# Designing an antibody Fv against a HigA family antitoxin

Our target was the HigA family addiction module antitoxin from Sphingomonas mesophila.

Target sequence: MSEDELPILPDHPGTVLRRRLAPFHRSTAAIARMLGLSRQTLHEIMAGKQAITPGVALRIAKLTGTSAEMWLNLQQAHDLAIARFKSRELLTKVPSLEERW

Starting Fv, numbered sequentially along each chain: VH: EVQLQESGPSLVKPSQTLSLTCSVTGDSITNDEWNWIRKFPGNKLEYMGYIEFGDFTNYNPSLKSRISITRDTSKNQYYLQLNSVTTEDTATYYCARTDYDDTLYYWGQGTTLTVSS VL: DVLMTQTPLSLPVSLGDQASISCRSSQSLLYPNVPTALEWYLQKPGQSPKLLIYKISERASGVPDRFSGSGSGTDFTLKISRVEAEDLGVYYCFQSFFEPYTFGAGTKLELK

Backbone model:
């Protein structure tokens, strides 16, 4: 996170994952082993430092009774929000072929 | 090598707030789980809670209303605060880091805190 | 919370004795294809706790092979095949599968 304040963003999928896992009352270490991940990888995902990949999304979906698409959509929404903010000046320089004029 | 060192007062009066610092060298506290454990007179150990990535915390429910664990990553320190202490909070307090095998492998030397009038 | 019950609470021994410490959890720690998060710690007088055994039976680095762990589910055992003076202290079992993590009450291994 830069020192500049970001706009309000959608929740990182890691935040959603932490909330979804809380009712199960399992340690982060136990969850990581169930997912076939290192504990550090799971910590990084839940902290928003590492993206949920399709393979990981499938495993999370199976474990939690959710869909892989849900997790990937959350990741995409978050990433796109960040990219829009960071690229806003660059995008003023990119023309649209739809505007021809 | 990772080293942890507890510091803080050795005496606190009942109803006050206990505050302890764990200073960490040899690794950054931004990763992994950073724990507080205490040992009562009579040798009973109690797991108190941890802080992890994103400043998320998990506390022993027996302490939930009184405990706060925070960190300052720029100082590589994490802190224990326990409100409204009684003589039953007299204990030796340890900070500890969870390691790669998900164990409490690295411990501080401990600091004894007495709650007394 | 998962209750970890240790027996005995005090274990007087002579040097060279075999020692055995039991730990029982109030809920099963067994889950398919997940190593069981059951550990043993020793705290010697004047020292911090030190990891001895993790995943029920794996010895931590530098732990002598006279220490062995066994068990499954809810019943776990630490054995010392030949007690030495440096083994005296308080032994704790610990589970880190369910939150909050919980310790057993401790077993004091002491000379007769």
């Amino acid at each position: 996170m830069s020192e500049d304040e970001l706009p309000i963003l959608p929740d990182h999928p890691g935040t959603v994952l932490r909330r979804r896992l809380a009712p199960f009352h399992r340690s982060t270490a136990a969850i990581a082993r169930m997912l076939g991940l290192s504990r550090q990888t799971l910590h990084e995902i839940m902290a928003g430092k590492q993206a949920i990949t399709p393979g990981v999304a499938l495993r999370i979906a199976k474990l939690t009774g959710t869909s892989a698409e849900m997790w990937l959509n959350l990741q995409q929404a978050h990433d796109l929000a960040i990219a829009r903010f960071k690229s806003r000046e660059l995008l003023t320089k990119v023309p649209s072929l739809e505007e021809r004029w | 090598e990772v080293q942890l060192q507890e510091s803080g007062p050795s005496l606190v009066k009942p109803s006050q707030t206990l505050s302890l610092t764990c200073s960490v060298t040899g690794d950054s506290i931004t990763n992994d789980e950073w724990n507080w454990i205490r040992k009562f007179p009579g040798n009973k150990l109690e797991y108190m809670g941890y802080i992890e990535f994103g400043d998320f915390t998990n506390y022993n429910p027996s302490l939930k209303s009184r405990i706060s664990i925070t960190r300052d990553t720029s100082k590589n320190q994490y802190y224990l605060q326990l409100n409204s202490v009684t003589t039953e909070d007299t204990a030796t307090y340890y900070c500890a880091r969870t390691d790669y095998d998900d164990t409490l492998y690295y411990w501080g030397q401990g600091t004894t805190l007495t709650v007394s009038s | 919370d998962v209750l970890m019950t240790q027996t005995p609470l005090s274990l007087p021994v002579s040097l060279g004795d075999q020692a055995s410490i039991s730990c029982r959890s109030s809920q099963s720690l067994l889950y398919p294809n997940v190593p069981t998060a059951l550990e043993w710690y020793l705290q010697k007088p004047g020292q911090s706790p030190k990891l001895l055994i993790y995943k029920i039976s794996e010895r931590a680095s530098g732990v002598p092979d006279r220490f062995s762990g066994s068990g499954s589910g809810t019943d776990f055992t630490l054995k010392i095949s030949r007690v030495e003076a440096e083994d005296l202290g308080v032994y704790y079992c610990f589970q880190s599968f369910f939150e909050p993590y919980t310790f057993g009450a401790g077993t004091k291994l002491e000379l007769k």

Every structure and every effect on binding here was predicted by computation, and none was measured.

## Step 1: heavy Asp32Glu/Asp99Trp

We began with a longer acid at heavy Asp32 in CDR-H1 and a bulky tryptophan at heavy Asp99 in CDR-H3. The starting design had no reliable pose, so neither aspartate had known contacts.

In this mutant, predicted target binding was diminished. It could not be placed reliably either, which left the loss unexplained. The starting design remained the incumbent, our best so far.

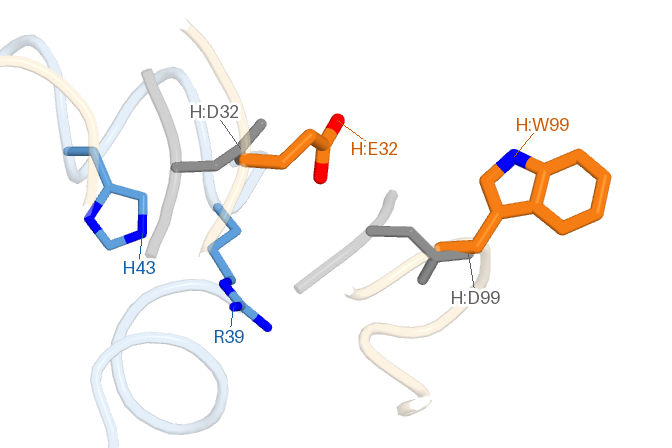
Heavy Asp32Glu/Asp99Trp with target Arg39 and His43, showing old side chains in gray, new ones in orange and target residues in blue. In every panel, a dashed line is a polar contact in that particular model; the text follows the consensus of the predictions, so the two can differ.

## Step 2: light Glu99Tyr

Next, light Glu99 in CDR-L3, with no assignable partner, traded its charge for a tyrosine ring.

Against the incumbent, the variant lost on predicted affinity. Its pose was too uncertain to tell us why.

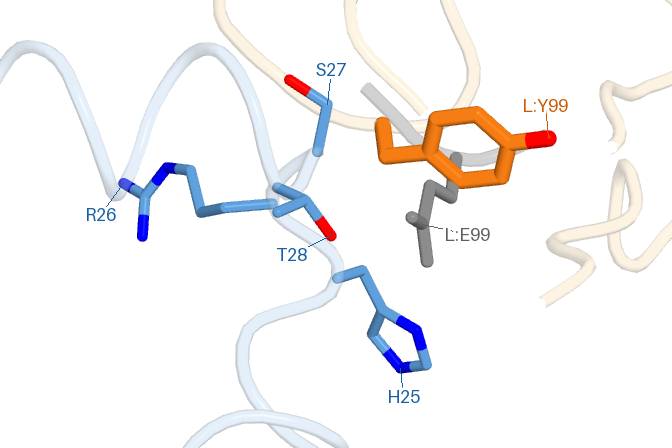
Light Glu99Tyr with target His25, Arg26, Ser27 and Thr28.

## Step 3: heavy Phe53Pro/Phe56Leu

Here two CDR-H2 phenylalanines, their contacts unknown, gave way to a rigid proline and a smaller leucine.

For this variant, the computed affinity declined. Without a dependable pose, we could not separate the missing rings from proline's effect on the loop.

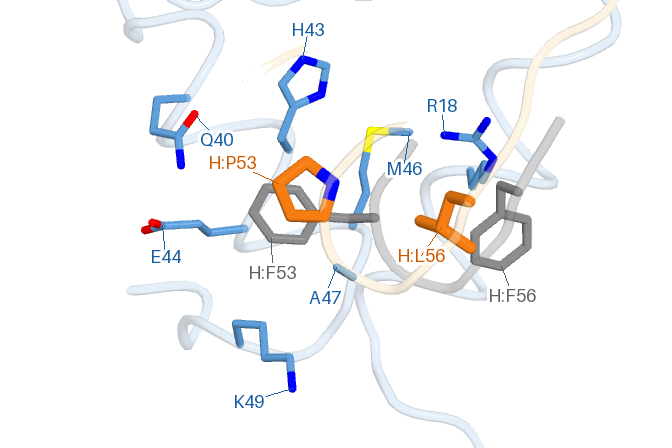
Heavy Phe53Pro/Phe56Leu with target Arg18, Gln40, His43, Glu44, Met46, Ala47 and Lys49.

## Step 4: heavy Tyr50Phe and light Tyr31Thr/Ser96Val

Heavy Tyr50 in CDR-H2 shed its hydroxyl, light Tyr31 in CDR-L1 shrank to threonine, and light Ser96 in CDR-L3 became valine. None had established contacts.

The mutant's modelled binding was diminished, and again no trustworthy complex offered a reason.

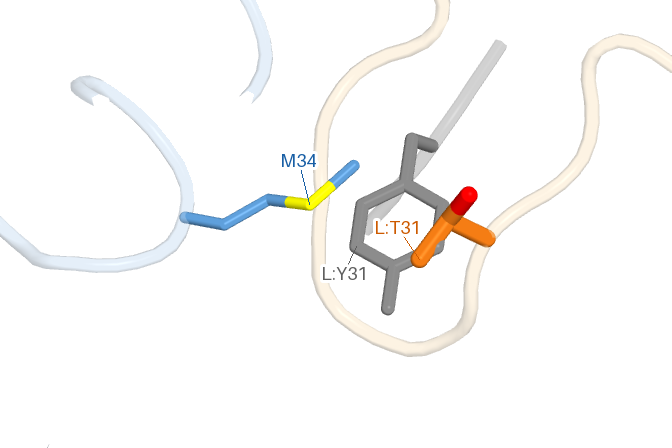
Light Tyr31Thr with target Met34.

## Step 5: heavy Asp102Ser and light Pro35Lys/Ser96Tyr

This step removed an acid from CDR-H3, put lysine in place of a CDR-L1 proline and added a ring to CDR-L3. We could not say what the old residues touched.

Against the incumbent, this variant lost on expected affinity. Its placement stayed unresolved, and we kept the starting design.

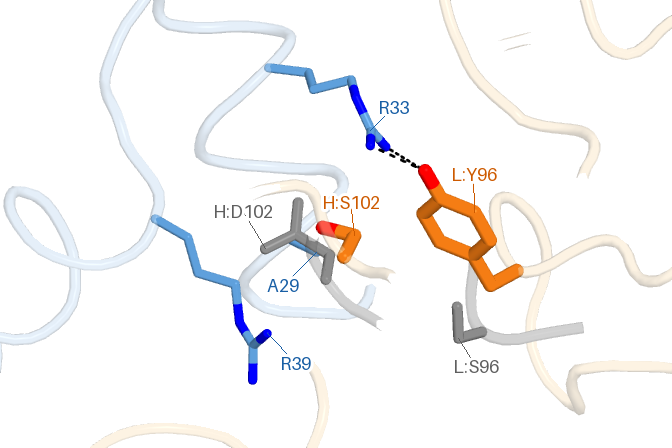
Heavy Asp102Ser and light Ser96Tyr with target Ala29, Arg33 and Arg39.

## Step 6: heavy Gly54Val and light Ser96Glu

Heavy Gly54 in CDR-H2 became valine, and light Ser96 in CDR-L3 became glutamate. Neither had a known partner.

For this variant, predicted affinity improved, and it became the incumbent. We now had a credible pose: heavy Val54 rested against target Ala47 and Lys49, and light Glu96 made a backbone hydrogen bond to target Ser27. Valine plausibly supplied nonpolar surface and restrained the loop, although either replacement could have driven the gain.

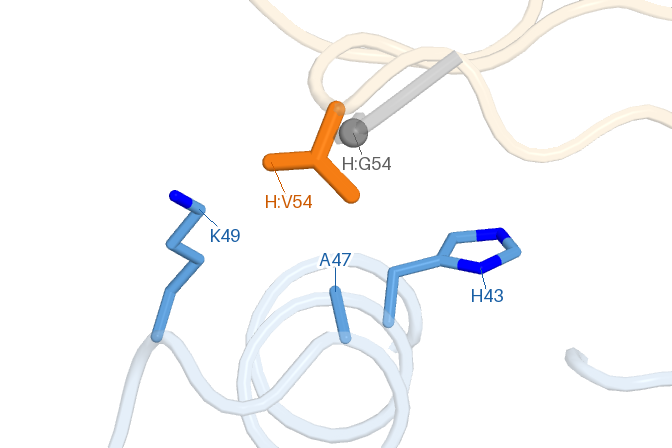
Heavy Gly54Val with target His43, Ala47 and Lys49, the old binder overlaid on the new pose.

## Step 7: heavy Tyr50Lys and light Phe97Glu

Two rings now became charges. Heavy Tyr50 had leaned on target His43. Light Phe97 in CDR-L3 had covered target Arg26, Ala30 and Met34, with a main-chain hydrogen bond to Ser27.

In the mutant, predicted binding was roughly preserved, so the incumbent stayed. Heavy Lys50 found no lasting partner, while light Glu97 kept the main-chain bond and formed salt bridges with target Arg26 and Arg33. Those bridges may have offset the lost packing and the contacts that CDR-H3 gave up with target Arg33.

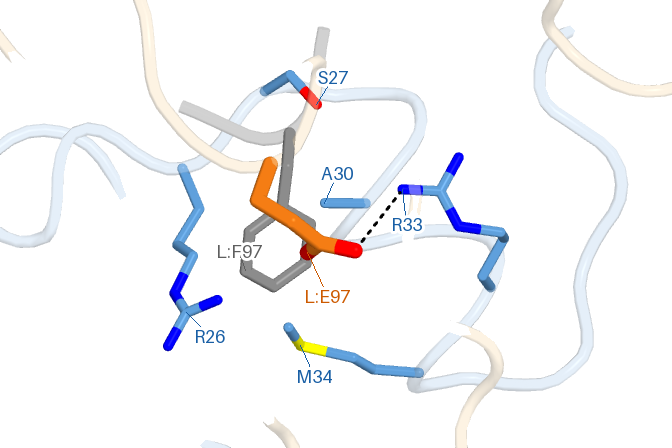
Light Phe97Glu with target Arg26, Ser27, Ala30, Arg33 and Met34.

## Step 8: heavy Glu33Asp and light Glu96Ser

Heavy Glu33 in CDR-H1 was shortened by one carbon, and light Glu96 returned to serine. The former had packed and formed a salt bridge with target Arg39 and hydrogen-bonded to His43; the latter had its backbone bond to target Ser27.

Against the incumbent, the variant lost heavily on predicted affinity. The pose became unreliable again. Aspartate's shorter reach, the reversal of a step 6 replacement, or both could have been responsible.

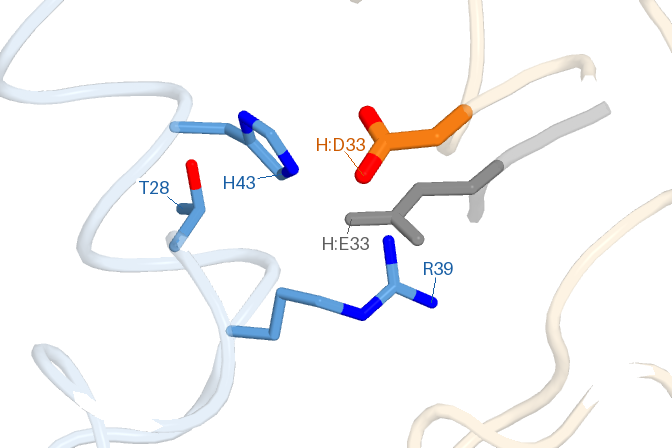
Heavy Glu33Asp with target Thr28, Arg39 and His43.

## Step 9: heavy Glu33Phe and light Ala37Ile

The same heavy Glu33, partner of target Arg39 and His43, now became phenylalanine. Light Ala37 in CDR-L1, which only grazed target Arg33, became isoleucine.

Computed affinity improved for this variant, and both replacements were carried forward. Heavy Phe33 lay against target Arg39 and His43, and light Ile37 reached target Ala29, Ala30 and Arg33. Target Arg39 lost its salt bridges to heavy positions 32 and 33 but gained a hydrogen bond from light Tyr101.

So that arginine apparently did not require those acids. Arginine and histidine offer flat faces to a ring, and added packing at either replaced site may have outweighed the lost charge pairs.

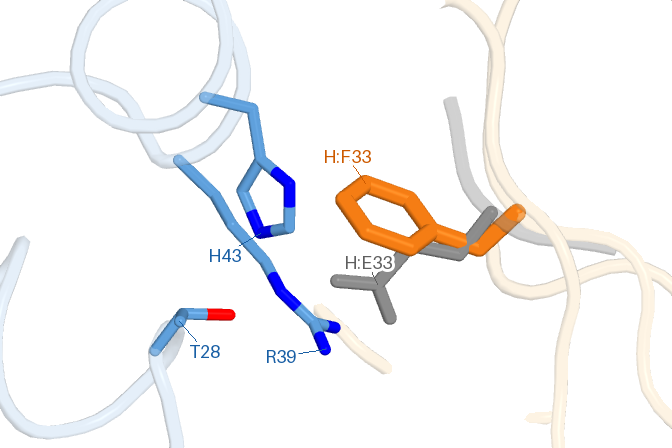
Heavy Glu33Phe with target Thr28, Arg39 and His43.

## Step 10: heavy Asn31Ser/Phe53Asn

Heavy Asn31 in CDR-H1, with no consistent contact, became serine. Heavy Phe53, which lay along a target helix at Gln40, His43 and Glu44, became asparagine.

The mutant's predicted binding was sharply diminished. Heavy Ser31 engaged nothing steadily, while heavy Asn53 touched target Gln40 and hydrogen-bonded to Glu44 but no longer reached His43. The missing ring seemed the likelier cause in this setting, though it was not tested alone.

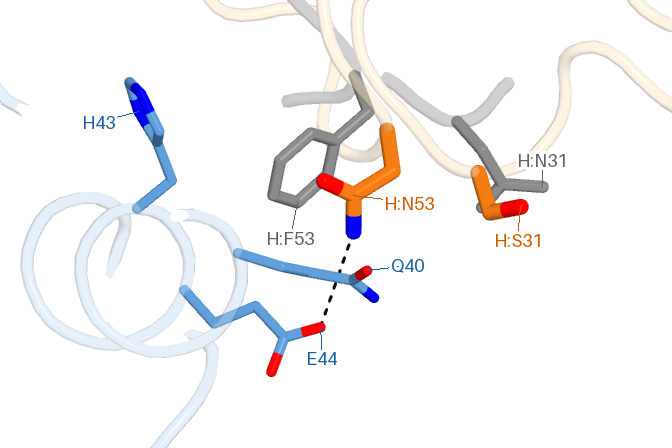
Heavy Asn31Ser/Phe53Asn with target Gln40, His43 and Glu44.

## Step 11: heavy Tyr100Lys and light Lys55Met/Phe97Tyr

Three replacements came together here. Heavy Tyr100 in CDR-H3 had no stable partner, and light Lys55 in CDR-L2 held a positive charge near target Arg33. Light Phe97 covered target Arg26, Ala30 and Met34, with backbone bonds to Ser27.

Against the incumbent, the variant won on modelled affinity and took its place. Heavy Lys100 made no steady contact, light Tyr97 kept the old ring's contacts, and light Met55 just brushed target Arg33. Relief of charge repulsion was the most visible explanation, but we could not isolate it.

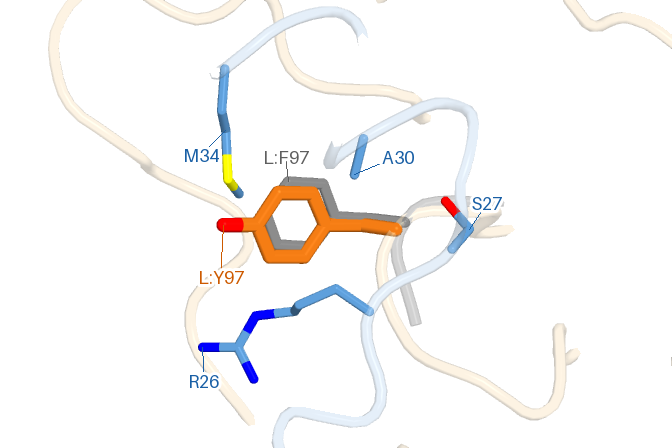
Light Phe97Tyr with target Arg26, Ser27, Ala30 and Met34.

## Step 12: heavy Phe53Asn and light Tyr97Ala

This step took away the heavy Phe53 ring from target Gln40, His43 and Glu44, and the light Tyr97 ring from target Arg26, Ala30 and Met34.

For this variant, expected affinity declined. Heavy Asn53 again met target Gln40 and Glu44, while light Ala97 retained only its main-chain bond to target Ser27. Heavy Phe56 also shifted from target Met46 and Ala47 to His43. Reduced packing probably contributed.

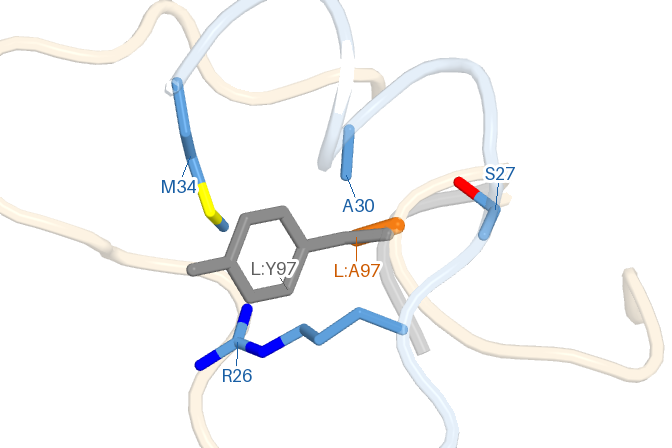
Light Tyr97Ala with target Arg26, Ser27, Ala30 and Met34.

## Step 13: heavy Phe56Leu and light Tyr97Ala

Light Tyr97, with those same contacts, was trimmed to alanine again. This time heavy Phe56, which sat against target Arg18, Met46 and Ala47, became leucine.

Predicted binding was essentially preserved in the mutant, and the incumbent stood. Heavy Leu56 kept all three partners, light Ala97 held only the bond to target Ser27, and heavy Val54 picked up target His43. Neither ring seemed essential in this combination, perhaps because leucine covered the same patch and the main-chain bond needed no side chain.

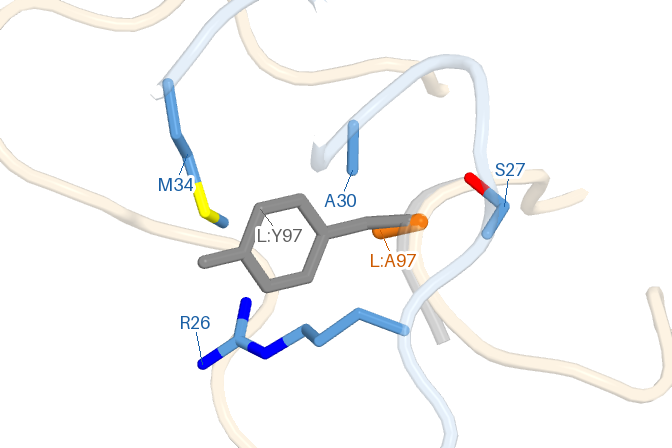
Light Tyr97Ala beside target Arg26, Ser27, Ala30 and Met34.

## Step 14: heavy Phe53Asn/Phe56Leu and light Glu99Asp

Both CDR-H2 rings, which together spanned target Arg18 and the helix from Gln40 to Ala47, were replaced, and light Glu99 was shortened. That glutamate had touched target Arg26 and Ser27 and shared a main-chain bond with His25.

Against the incumbent, the variant lost by a wide margin on computed affinity. Heavy Leu56 kept its partners, but heavy Asn53 only skimmed target Gln40 and Glu44, and light Asp99 let go of target Arg26. Thinning two separate patches may explain the size of the loss.

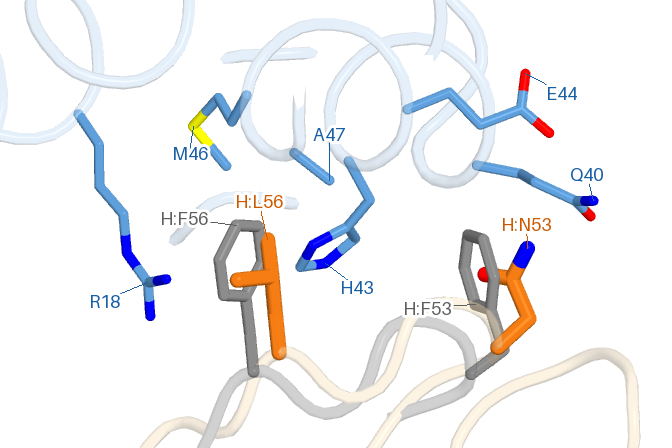
Heavy Phe53Asn/Phe56Leu with target Arg18, Gln40, His43, Glu44, Met46 and Ala47.

## Step 15: light Tyr31Asp/Glu99Gln/Tyr101Lys

Each of these replacements altered a charge. Light Tyr31 had touched target Met34, and light Glu99 had lain along target His25 to Ser27. Light Tyr101 in CDR-L3 had met target Ser27 and hydrogen-bonded to Arg39.

For this variant, predicted affinity declined steeply, and no reliable pose remained. Lysine near target Arg39 and aspartate beside the nonpolar Met34 both looked unsuitable, but we had no contacts to confirm either suspicion.

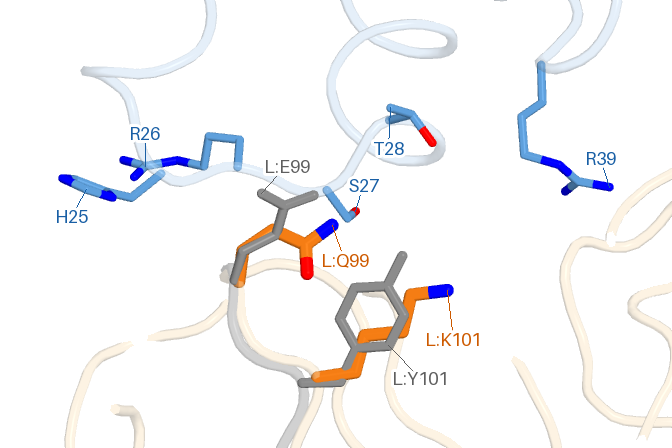
Light Glu99Gln/Tyr101Lys with target His25, Arg26, Ser27, Thr28 and Arg39.

## Step 16: heavy Glu52Ser

Heavy Glu52 in CDR-H2, which pressed against target His43 and hydrogen-bonded to it, became serine.

The mutant's predicted binding was enhanced, making it the incumbent, and here one replacement earned the credit. Heavy Ser52 kept the hydrogen bond, while heavy Val54 and Phe56 closed onto target His43. Heavy Asp102 exchanged its salt bridge with target Arg39 for packing. The smaller side chain probably made room for its neighbours around the histidine.

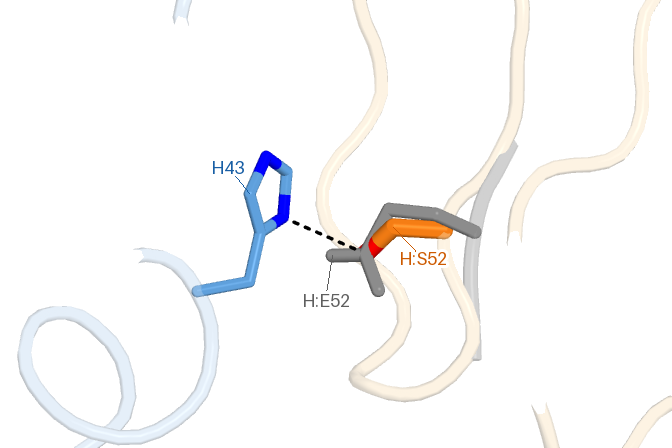
Heavy Glu52Ser with target His43.

## Step 17: heavy Phe53Asn/Phe56Leu and light Tyr97Ala

Three rings were removed together. Heavy Phe53 had contacted target Gln40, His43 and Glu44; heavy Phe56, target Arg18, His43, Met46 and Ala47; and the light Tyr97 ring, target Arg26, Ala30 and Met34.

Against the incumbent, the variant roughly tied on predicted affinity and was not adopted. Heavy Asn53 touched target Gln40 and bonded to Glu44, heavy Leu56 kept all its partners, and light Ala97 kept its main-chain bond to target Ser27.

Heavy Tyr50 gained hydrogen bonds to target Thr28 and His43, but it had also done so in the losing step 12. Perhaps the closer packing around heavy Ser52 made Phe53 less necessary; the contacts did not settle it.

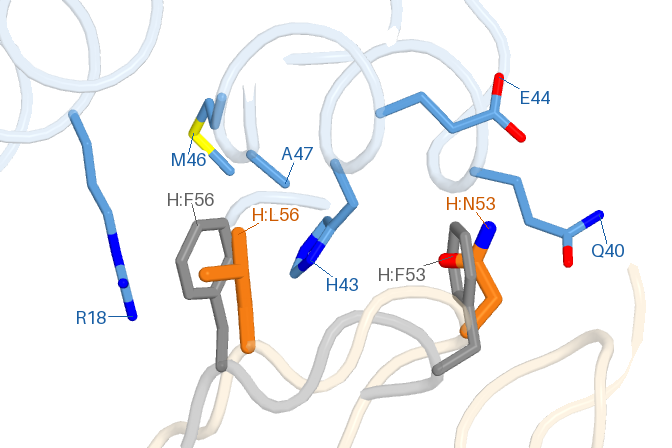
Heavy Phe53Asn/Phe56Leu beside target Arg18, Gln40, His43, Glu44, Met46 and Ala47.

## The resulting design

Our best design was the incumbent from step 16, carrying heavy Glu33Phe/Glu52Ser/Gly54Val/Tyr100Lys and light Ala37Ile/Lys55Met/Ser96Glu/Phe97Tyr. Its predicted binding was far better than the starting design's, and its interface was modelled with confidence.

Final sequence: VH: EVQLQESGPSLVKPSQTLSLTCSVTGDSITNDFWNWIRKFPGNKLEYMGYISFVDFTNYNPSLKSRISITRDTSKNQYYLQLNSVTTEDTATYYCARTDKDDTLYYWGQGTTLTVSS VL: DVLMTQTPLSLPVSLGDQASISCRSSQSLLYPNVPTILEWYLQKPGQSPKLLIYMISERASGVPDRFSGSGSGTDFTLKISRVEAEDLGVYYCFQEYFEPYTFGAGTKLELK

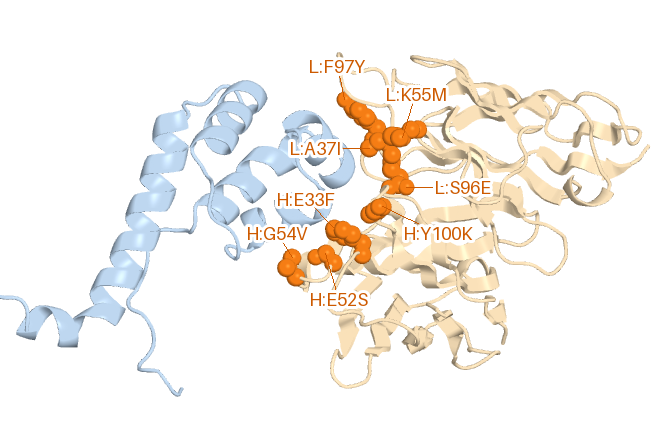
The whole final complex, with the target in pale blue, the binder in pale orange and side chains that differ from the start as orange spheres.

## What this target wanted from a binder

Along the target helix from Arg39 to Ala47, the predictions favored nonpolar packing around His43. That meant a ring at heavy 33 and valine at heavy 54, although each arrived with a light-chain replacement. Heavy 56 took phenylalanine, with leucine tolerated in some combinations. The cleanest evidence was for a small hydrogen-bonding serine at heavy 52. Phenylalanine was the safer choice at heavy 53, since every variant lacking it lost ground except the one containing heavy Ser52.

From target His25 to Met34, the predictions favored backbone hydrogen bonds involving light Glu96, Tyr97 and Glu99, with the side chain at light 97 comparatively negotiable. Near target Arg33, the preferred designs had nonpolar light Ile37 and Met55, while heavy Asp102 supplied a salt bridge. Light Tyr31 covered target Met34, and light Tyr101 hydrogen-bonded to target Arg39.

The predictions argued against a positive charge at light 55, shortened acids at heavy 33 or light 99, a return to serine at light 96, and charges in place of light Tyr31 and Tyr101. Each of those cautions came from combined replacements, so each remained an inference.